Nanobody variants against a DUF5071 domain-containing protein

The target is a DUF5071 domain-containing protein from Planctomycetota: MAIDVREHLPRDKFDIANAEALIALGHPAVSPVLPDLLEWLQDCNWPVSKPIGDFLTTLPNEMAPLIWTVLRGNDHVWKYWCIFRLISTMPADTAEQFRSELARLAEDPTETERQEELHEVAKDALNVLWPSDGG

The starting binder is a nanobody, numbered sequentially along its chain: EVQLVESGGGLVQPGGSLRLSCTTSTSLRFFAALGWYRQAPGKQRELVASIESGGDTNYADSMKGRFTISRDNARNTVFLEMNNLTTEDTAVYYCNALRLLDDGTFVNYWGQGTQVTVSS

Co-folded model of the target and the binder:
């Protein structure tokens, strides 16, 4: 049962020990707190984001709907890190659902999306996930 | 290969002002912290000001109210605005960038430094 998983939510950006305790429980035990774990990727310069991000990359199908919640929101910095850390590392078949939005960000960003470099990270993600073989 | 290039140093009279700039070769987004340090002859290198990725700033006590750190993400540039300078501010000023590596360790990158001389 996952009753104790909330007791191990990181207390701050330096709380590696609790992050590692959750990672050790793993999927599916941590499923109830995957949204909470995704919040630690709002700034991937936080030390706790490293082990959490590595763990979340192992769960692309579980994370995809949560990433959509971020992409539909207004936190462009969080979107940057979701694309950079998670979408870019997915198997291409799981990432396919994001391809159209990545293409829009790359070619037709709003001004605020451009200011947060979403067009650049989207271009990079597209190149990694679907490399061009025709120049 | 992160590169930091400082500019804006020089000779200034006491009471004067200078603005130092540090341009990085990569987006400021990838640094956990950016900062300015200084080293006067015969002294240890000391923190002047830092700014964390989330925007929080830290200043050495003697610099509070006189110096301001800021950044321009679009230009990959960190600034140090220095006001009310005294001869005790004479030093080489170094830009610093702190990066969290993939293995979970931190690395510091340093510029070559820019000389600030305060003399009448």
């Amino acid at each position: 049962m996952a009753i104790d998983v909330r007791e191990h939510l990181p207390r701050d950006k330096f709380d590696i020990a609790n992050a590692e305790a959750l990672i050790a429980l793993g999927h599916p035990a941590v499923s109830p707190v995957l949204p909470d774990l995704l919040e630690w990727l709002q700034d991937c310069n936080w030390p706790v984001s490293k082990p959490i991000g590595d763990f979340l990359t192992t769960l692309p199908n579980e994370m995809a709907p949560l990433i959509w919640t971020v992409l539909r929101g207004n936190d462009h910095v969080w979107k940057y890190w979701c694309i950079f850390r998670l979408i870019s590392t997915m198997p291409a078949d799981t990432a396919e659902q994001f391809r159209s939005e990545l293409a829009r960000l790359a070619e037709d960003p709003t001004e605020t999306e451009r200011q947060e470099e979403l067009h650049e990270v989207a271009k990079d993600a597209l190149n990694v996930l679907w490399p061009s073989d025709g120049g | 290969e992160v590169q930091l290039v400082e500019s804006g140093g020089g000779l200034v009279q006491p009471g004067g002002s200078l603005r130092l700039s540090c341009t990085t070769s990569t987006s400021l987004r990838f640094f956990a912290a950016l900062g300015w340090y200084r080293q006067a002859p015969g002294k240890q290198r000391e923190l002047v000001a830092s700014i964390e990725s989330g925007g929080d700033t830290n200043y050495a006590d003697s610099m509070k109210g006189r110096f301001t750190i800021s950044r321009d993400n679009a230009r990959n540039t960190v600034f140090l605005e220095m006001n009310n300078l005294t001869t005790e501010d004479t030093a080489v000023y170094y830009c610093n960038a702190l990066r969290l590596l993939d293995d979970g360790t931190f690395v510091n990158y340093w510029g070559q430094g820019t000389q600030v001389t305060v003399s009448s």

All structures and shifts in binding described here are a computer model's predictions, not measurements.

What happens with p.Phe106Gln, in the binder's CDR3, where the phenylalanine rests against the target's Pro47? The change is predicted to impair binding greatly, and the starting design remains the running best. The model cannot place this variant reliably on the target. Aromatic rings stack well against proline, and a flexible, polar glutamine probably makes a poor substitute.

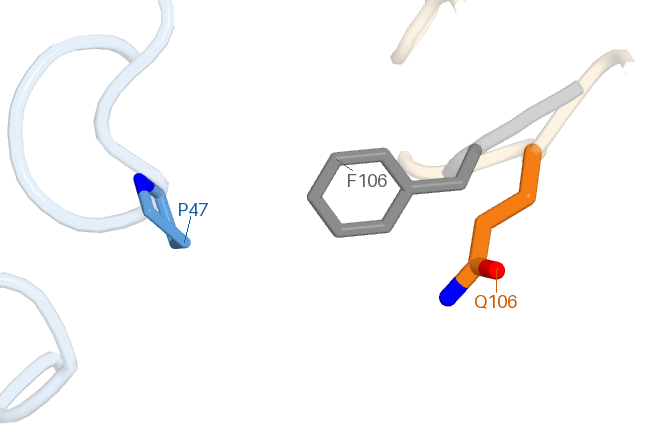
The p.Phe106Gln change beside the target's Pro47, with the old side chain in gray, the new one in orange and the target in blue. In every panel, a dashed line is a polar contact in that particular model; some don't hold up in repeat predictions, and the text doesn't count them.

How does the binder respond to p.Arg29Met with p.Leu100Arg? Arg29, in CDR1, lies against the target's Tyr80 and Trp81, forms salt bridges with Glu116 and Glu117, and makes hydrogen bonds through its own backbone to Asn45 and to the backbone of Glu116. Leu100, in CDR3, touches the target's Asn45 and Pro47. The modelled interaction gets much weaker, with no dependable binding position. Methionine cannot pair with the glutamates, and arginine brings a charge to an uncharged contact, so either change could be responsible.

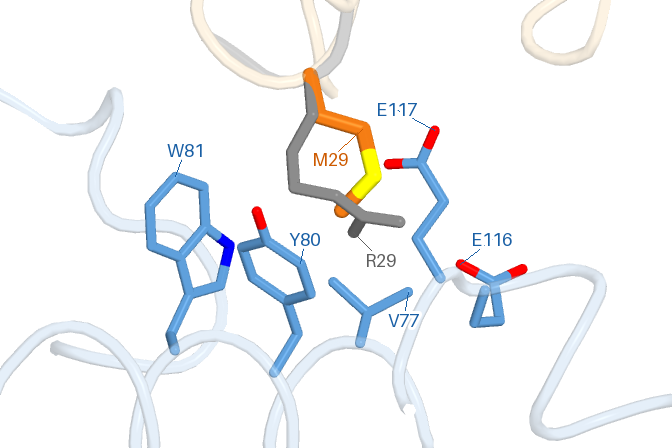
The p.Arg29Met change, overlaid on the earlier pose, with target residues Val77, Tyr80, Trp81, Glu116 and Glu117.

What does p.Leu100Gly do, removing the side chain that meets the target's Asn45 and Pro47? It is predicted to impair binding, and the pose is again uncertain. Glycine leaves nothing to cover that surface and may loosen the loop, which suggests that this position needs some bulk.

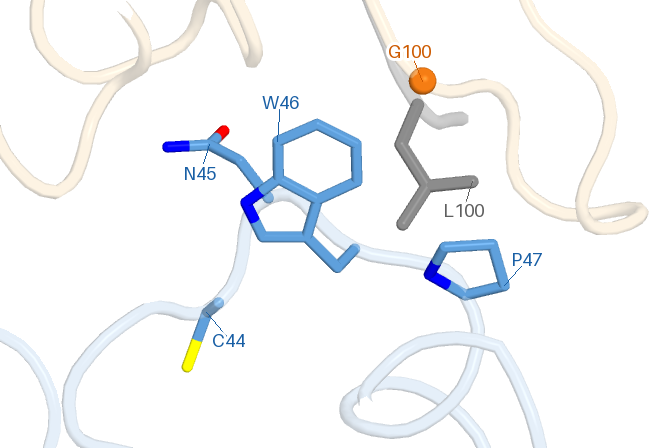
The p.Leu100Gly change near the target's Cys44, Asn45, Trp46 and Pro47.

What about p.Phe31Ile, at a CDR1 residue that only grazes the target's Asn45? The modelled interaction gets stronger, and this variant becomes the running best. Isoleucine brushes Asn45 just as lightly, so the contacts do not explain the gain.

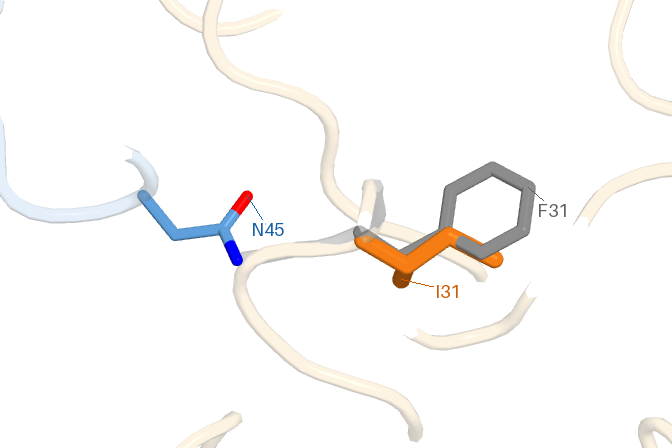
The p.Phe31Ile change beside the target's Asn45.

What follows from pairing p.Arg29Ser with p.Ile31Leu? Arg29 spans the target's Tyr80, Trp81, Glu116 and Glu117, while Ile31 scarcely reaches Asn45. Predicted binding is much weaker. Ser29 keeps the backbone hydrogen bond to Asn45, touches Val77 and hydrogen-bonds to Glu116, but the aromatic packing and salt bridges are gone. Leu31 still only skims Asn45.

The binder also shifts. Its Ser27, Phe30 and Glu52 gain contacts with the target's Glu116, Glu117 and Trp46, respectively, but Phe30 leaves Phe84, and Leu100 and Asp102 lose their hold on Lys50. Losing arginine's reach and charge is the likelier cause, although the two changes are not separated.

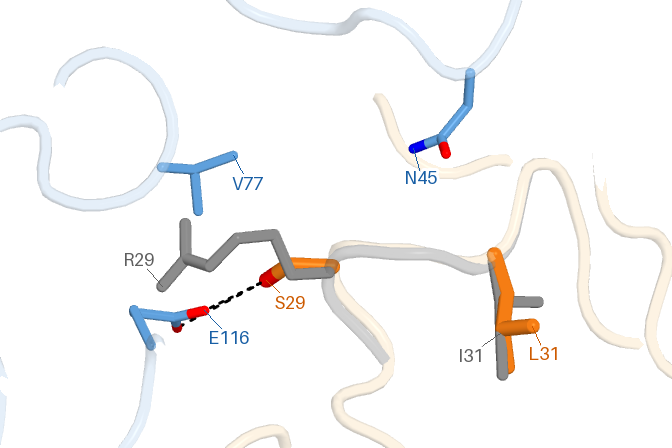
The p.Arg29Ser and p.Ile31Leu changes, with the old binder overlaid on the new pose, near the target's Asn45, Val77 and Glu116.

How does p.Asp102Arg fare, reversing a CDR3 charge that forms a salt bridge with the target's Lys50? The modelled interaction gets weaker. In a shifted pose, Arg102 lies against the target's Phe84 and Thr89, hydrogen-bonds to Ser88 and makes a backbone hydrogen bond to Arg85. The binder's Leu100 trades Asn45 and Lys50 for Cys44, and its Phe106 moves from Pro47 to Lys50. Repulsion between arginine and lysine may displace the loop, and the new contacts apparently do not compensate.

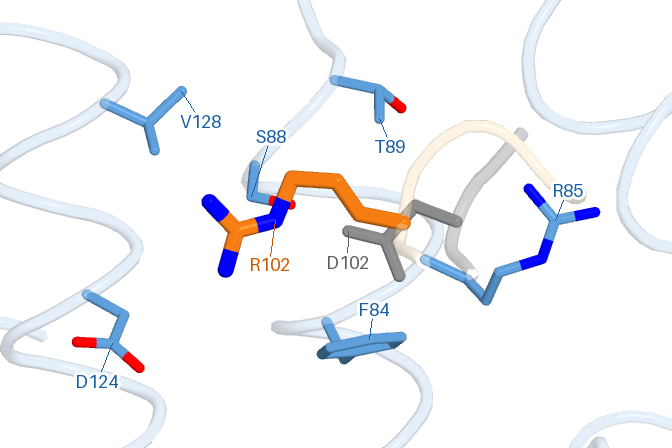
The p.Asp102Arg change, with the old binder overlaid on the new pose, near the target's Phe84, Arg85, Ser88 and Thr89.

What comes of p.Leu100Asn with p.Gly104Asp, both in CDR3? In the running best, Leu100 meets the target's Asn45, Pro47 and Lys50, while Gly104 has no consistent contact. The pair is predicted to impair binding severely, and the model settles on no clear pose. Asparagine may be too polar to replace leucine, or the loop may need glycine's freedom to bend.

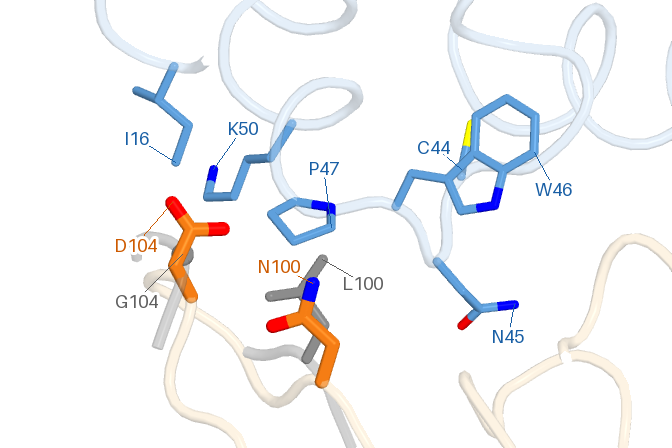
The p.Leu100Asn and p.Gly104Asp changes with target residues including Asn45, Trp46, Pro47 and Lys50.

What if p.Leu100Phe puts a ring where leucine meets the target's Asn45, Pro47 and Lys50? This is predicted to improve binding, and Phe100 joins Ile31 in the running best. The ring keeps those partners and also reaches the target's Trp46. The binder's Ala32 and Glu52 now lie against Trp46 too, and its Ser53 hydrogen-bonds to it. A broad aromatic face probably fits this patch more fully, drawing the tryptophan into contact with all three CDRs. The gain comes even though the binder's Asp102 loses its salt bridge with Lys50.

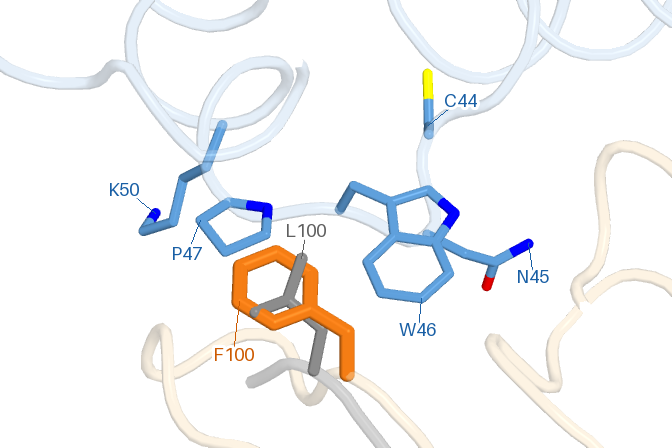
The p.Leu100Phe change among the target's Cys44, Asn45, Trp46, Pro47 and Lys50.

What is the effect of p.Ser27Thr with p.Ala33Arg, both in CDR1? Ser27 now only brushes the target's Glu117, and Ala33 has no regular partner. The modelled interaction gets stronger, so both changes enter the running best. Thr27 touches Glu117 just as faintly, and Arg33 finds no lasting contact. The interface offers no explanation, and this variant alone cannot show which change matters.

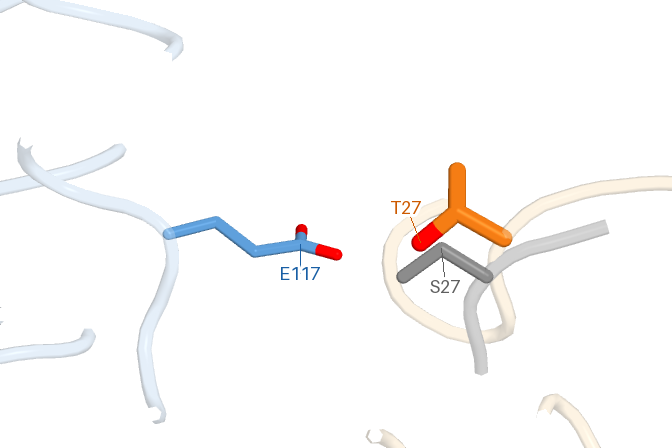
The p.Ser27Thr change beside the target's Glu117.

What happens when p.Arg99Lys accompanies p.Asp102Arg? In CDR3, Arg99 makes no sustained contact, and Asp102 now holds the target's Lys50 through a backbone hydrogen bond. Predicted binding falls sharply, with no trustworthy pose. The change at 99 preserves charge, so the reversal at 102 is the more likely culprit, though a contribution from Lys99 cannot be excluded.

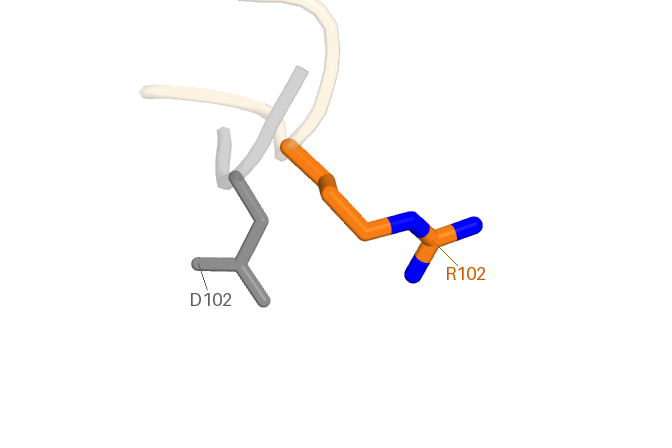
The p.Asp102Arg change overlaid on the earlier pose, with no target residue near enough to draw.

And p.Phe100Leu with p.Asp102Arg? Phe100 covers the target's Asn45, Trp46, Pro47 and Lys50, and the backbone of Asp102 bonds to that same lysine. The modelled interaction gets far weaker, and the binder's placement is unresolved. Less packing surface and a new positive charge could both unsettle this stretch of CDR3.

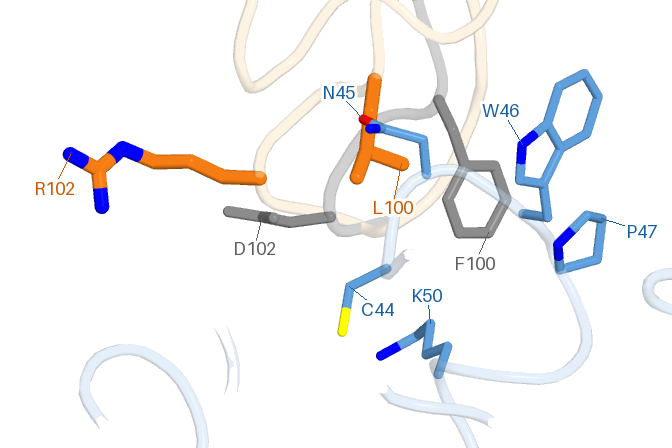
The p.Phe100Leu and p.Asp102Arg changes, overlaid on the earlier pose, with the target's Cys44, Asn45, Trp46, Pro47 and Lys50.

How does p.Asp56Glu combine with p.Asp102Arg? Asp56, in CDR2, has no stable contact with the target, whereas Asp102 has its backbone bond to Lys50. Together the changes are predicted to impair binding heavily, leaving no convincing pose. Glutamate merely lengthens an acidic side chain, so suspicion again falls mainly on Arg102.

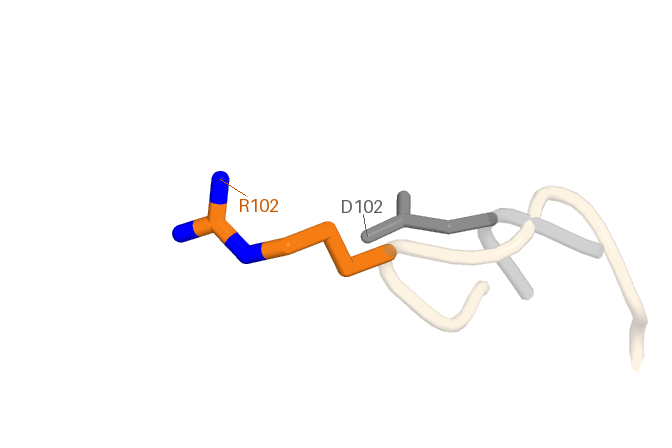
The p.Asp102Arg change from this pair, placed on the earlier pose, where no target residue is close enough to show.

What does p.Phe100Leu do by itself to the contact with the target's Asn45, Trp46, Pro47 and Lys50? The modelled interaction gets weaker. Leucine keeps the other partners but misses Trp46, and the binder's Ala32, Glu52 and Ser53 lose that tryptophan as well. Asp102 regains its salt bridge to Lys50. This mirrors the earlier swap and suggests that enclosing Trp46 is worth more than the salt bridge.

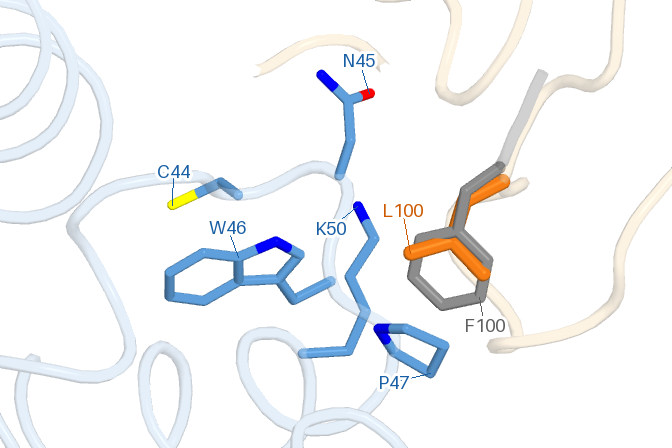
The p.Phe100Leu change near the target's Cys44, Asn45, Trp46, Pro47 and Lys50.

Where do p.Thr27Ser and p.Asp102Arg lead? Thr27 just reaches the target's Glu117, and the backbone of Asp102 bonds to Lys50. Predicted binding is far weaker, and no pose can be assigned with confidence. Removing a methyl group from a marginal contact seems a less plausible cause than reversing a charge.

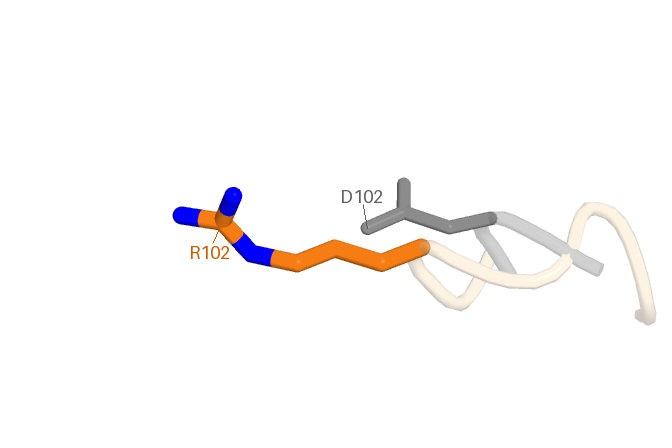
The p.Asp102Arg change from this variant on the earlier pose, with no target residue within drawing distance.

What does p.Asp102Arg do alone, now that the aspartate meets the target's Lys50 through its backbone? It is predicted to impair binding greatly, again without a reliable pose. This change is therefore enough to account for the large losses in the pairs containing it, and their other changes cannot be judged from those pairs. Arginine could keep a backbone bond in principle, so its charge or bulk probably disturbs the loop near Lys50.

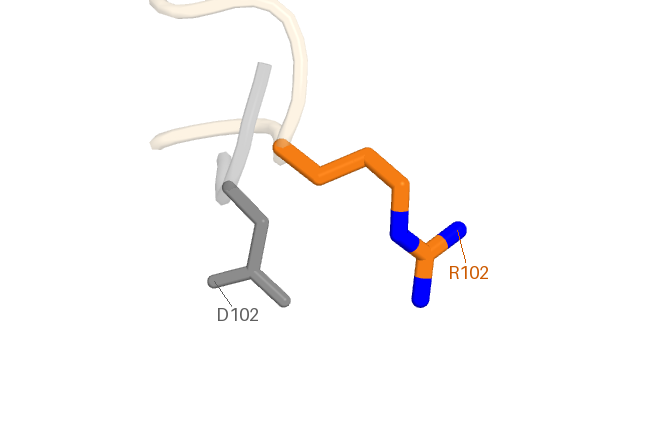
The lone p.Asp102Arg change overlaid on the earlier pose, with no target residue near enough to appear.

How much does p.Thr27Ser matter alone, at the light contact with the target's Glu117? Predicted binding is essentially unchanged, and the running best keeps Thr27. Serine grazes Glu117 in the same way. Since this variant retains Arg33, the earlier paired gain probably comes from p.Ala33Arg, perhaps through an indirect effect on the binder's loops.

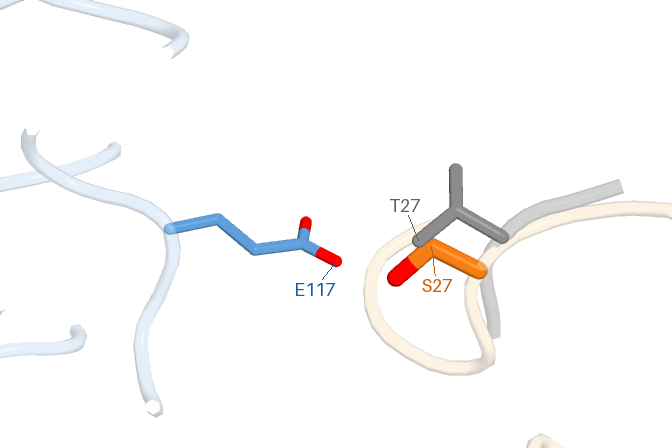
The p.Thr27Ser change beside the target's Glu117.

What results from p.Leu98Arg with p.Phe100Leu? Leu98, in CDR3, has no persistent contact, while Phe100 lies across the target's Asn45, Trp46, Pro47 and Lys50. The modelled interaction gets weaker. Arg98 gains no partner, Leu100 touches only Asn45, and the binder's Ala32, Glu52 and Ser53 again lose Trp46. Leucine at 100 already lowers predicted binding alone, so the role of Arg98 is uncertain, although it may further reduce the packing at 100.

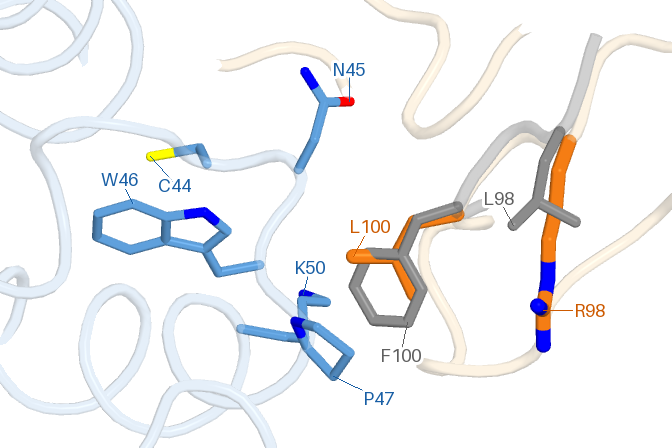
The p.Leu98Arg and p.Phe100Leu changes with the target's Cys44, Asn45, Trp46, Pro47 and Lys50.

The best design overall carries p.Ser27Thr, p.Phe31Ile, p.Ala33Arg and p.Leu100Phe. It is predicted to bind far better than the starting nanobody, and its interface is modelled with confidence: EVQLVESGGGLVQPGGSLRLSCTTSTTLRFIARLGWYRQAPGKQRELVASIESGGDTNYADSMKGRFTISRDNARNTVFLEMNNLTTEDTAVYYCNALRFLDDGTFVNYWGQGTQVTVSS

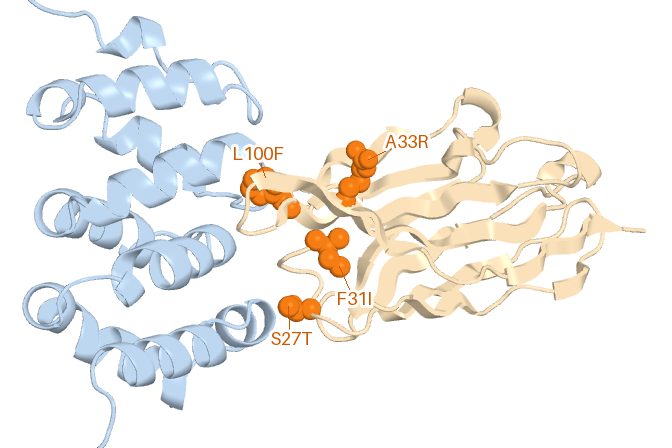
The whole final complex, with the target in pale blue, the binder in pale orange and the side chains that differ from the start as orange spheres.

The predictions favor a binder that surrounds the target's Asn45, Trp46 and Pro47 with aromatic side chains. Phenylalanine suits binder position 100, where it also meets Lys50, and position 106, where it finally rests on Phe14, Trp46 and Pro47. In CDR1, the long, positive Arg29 links the target's Tyr80 and Trp81 with Glu116 and Glu117, while Phe30 lies against Tyr80, Trp81 and Phe84. In CDR2, Glu52 pairs with the target's Lys13, and Ser53 and the backbone of Gly54 hydrogen-bond to Asp43. Positions 30, 52, 53 and 54 are never varied, so their value is inferred from contacts alone.

The model also prefers Ile31 to phenylalanine and probably Arg33 to alanine, for reasons the contacts do not reveal, and it accepts serine or threonine at 27. It argues against arginine in place of Asp102, smaller side chains at 100 and glutamine at 106. Polar residues at 100 and replacements for Arg29 also look unfavorable, although that evidence comes only from paired changes.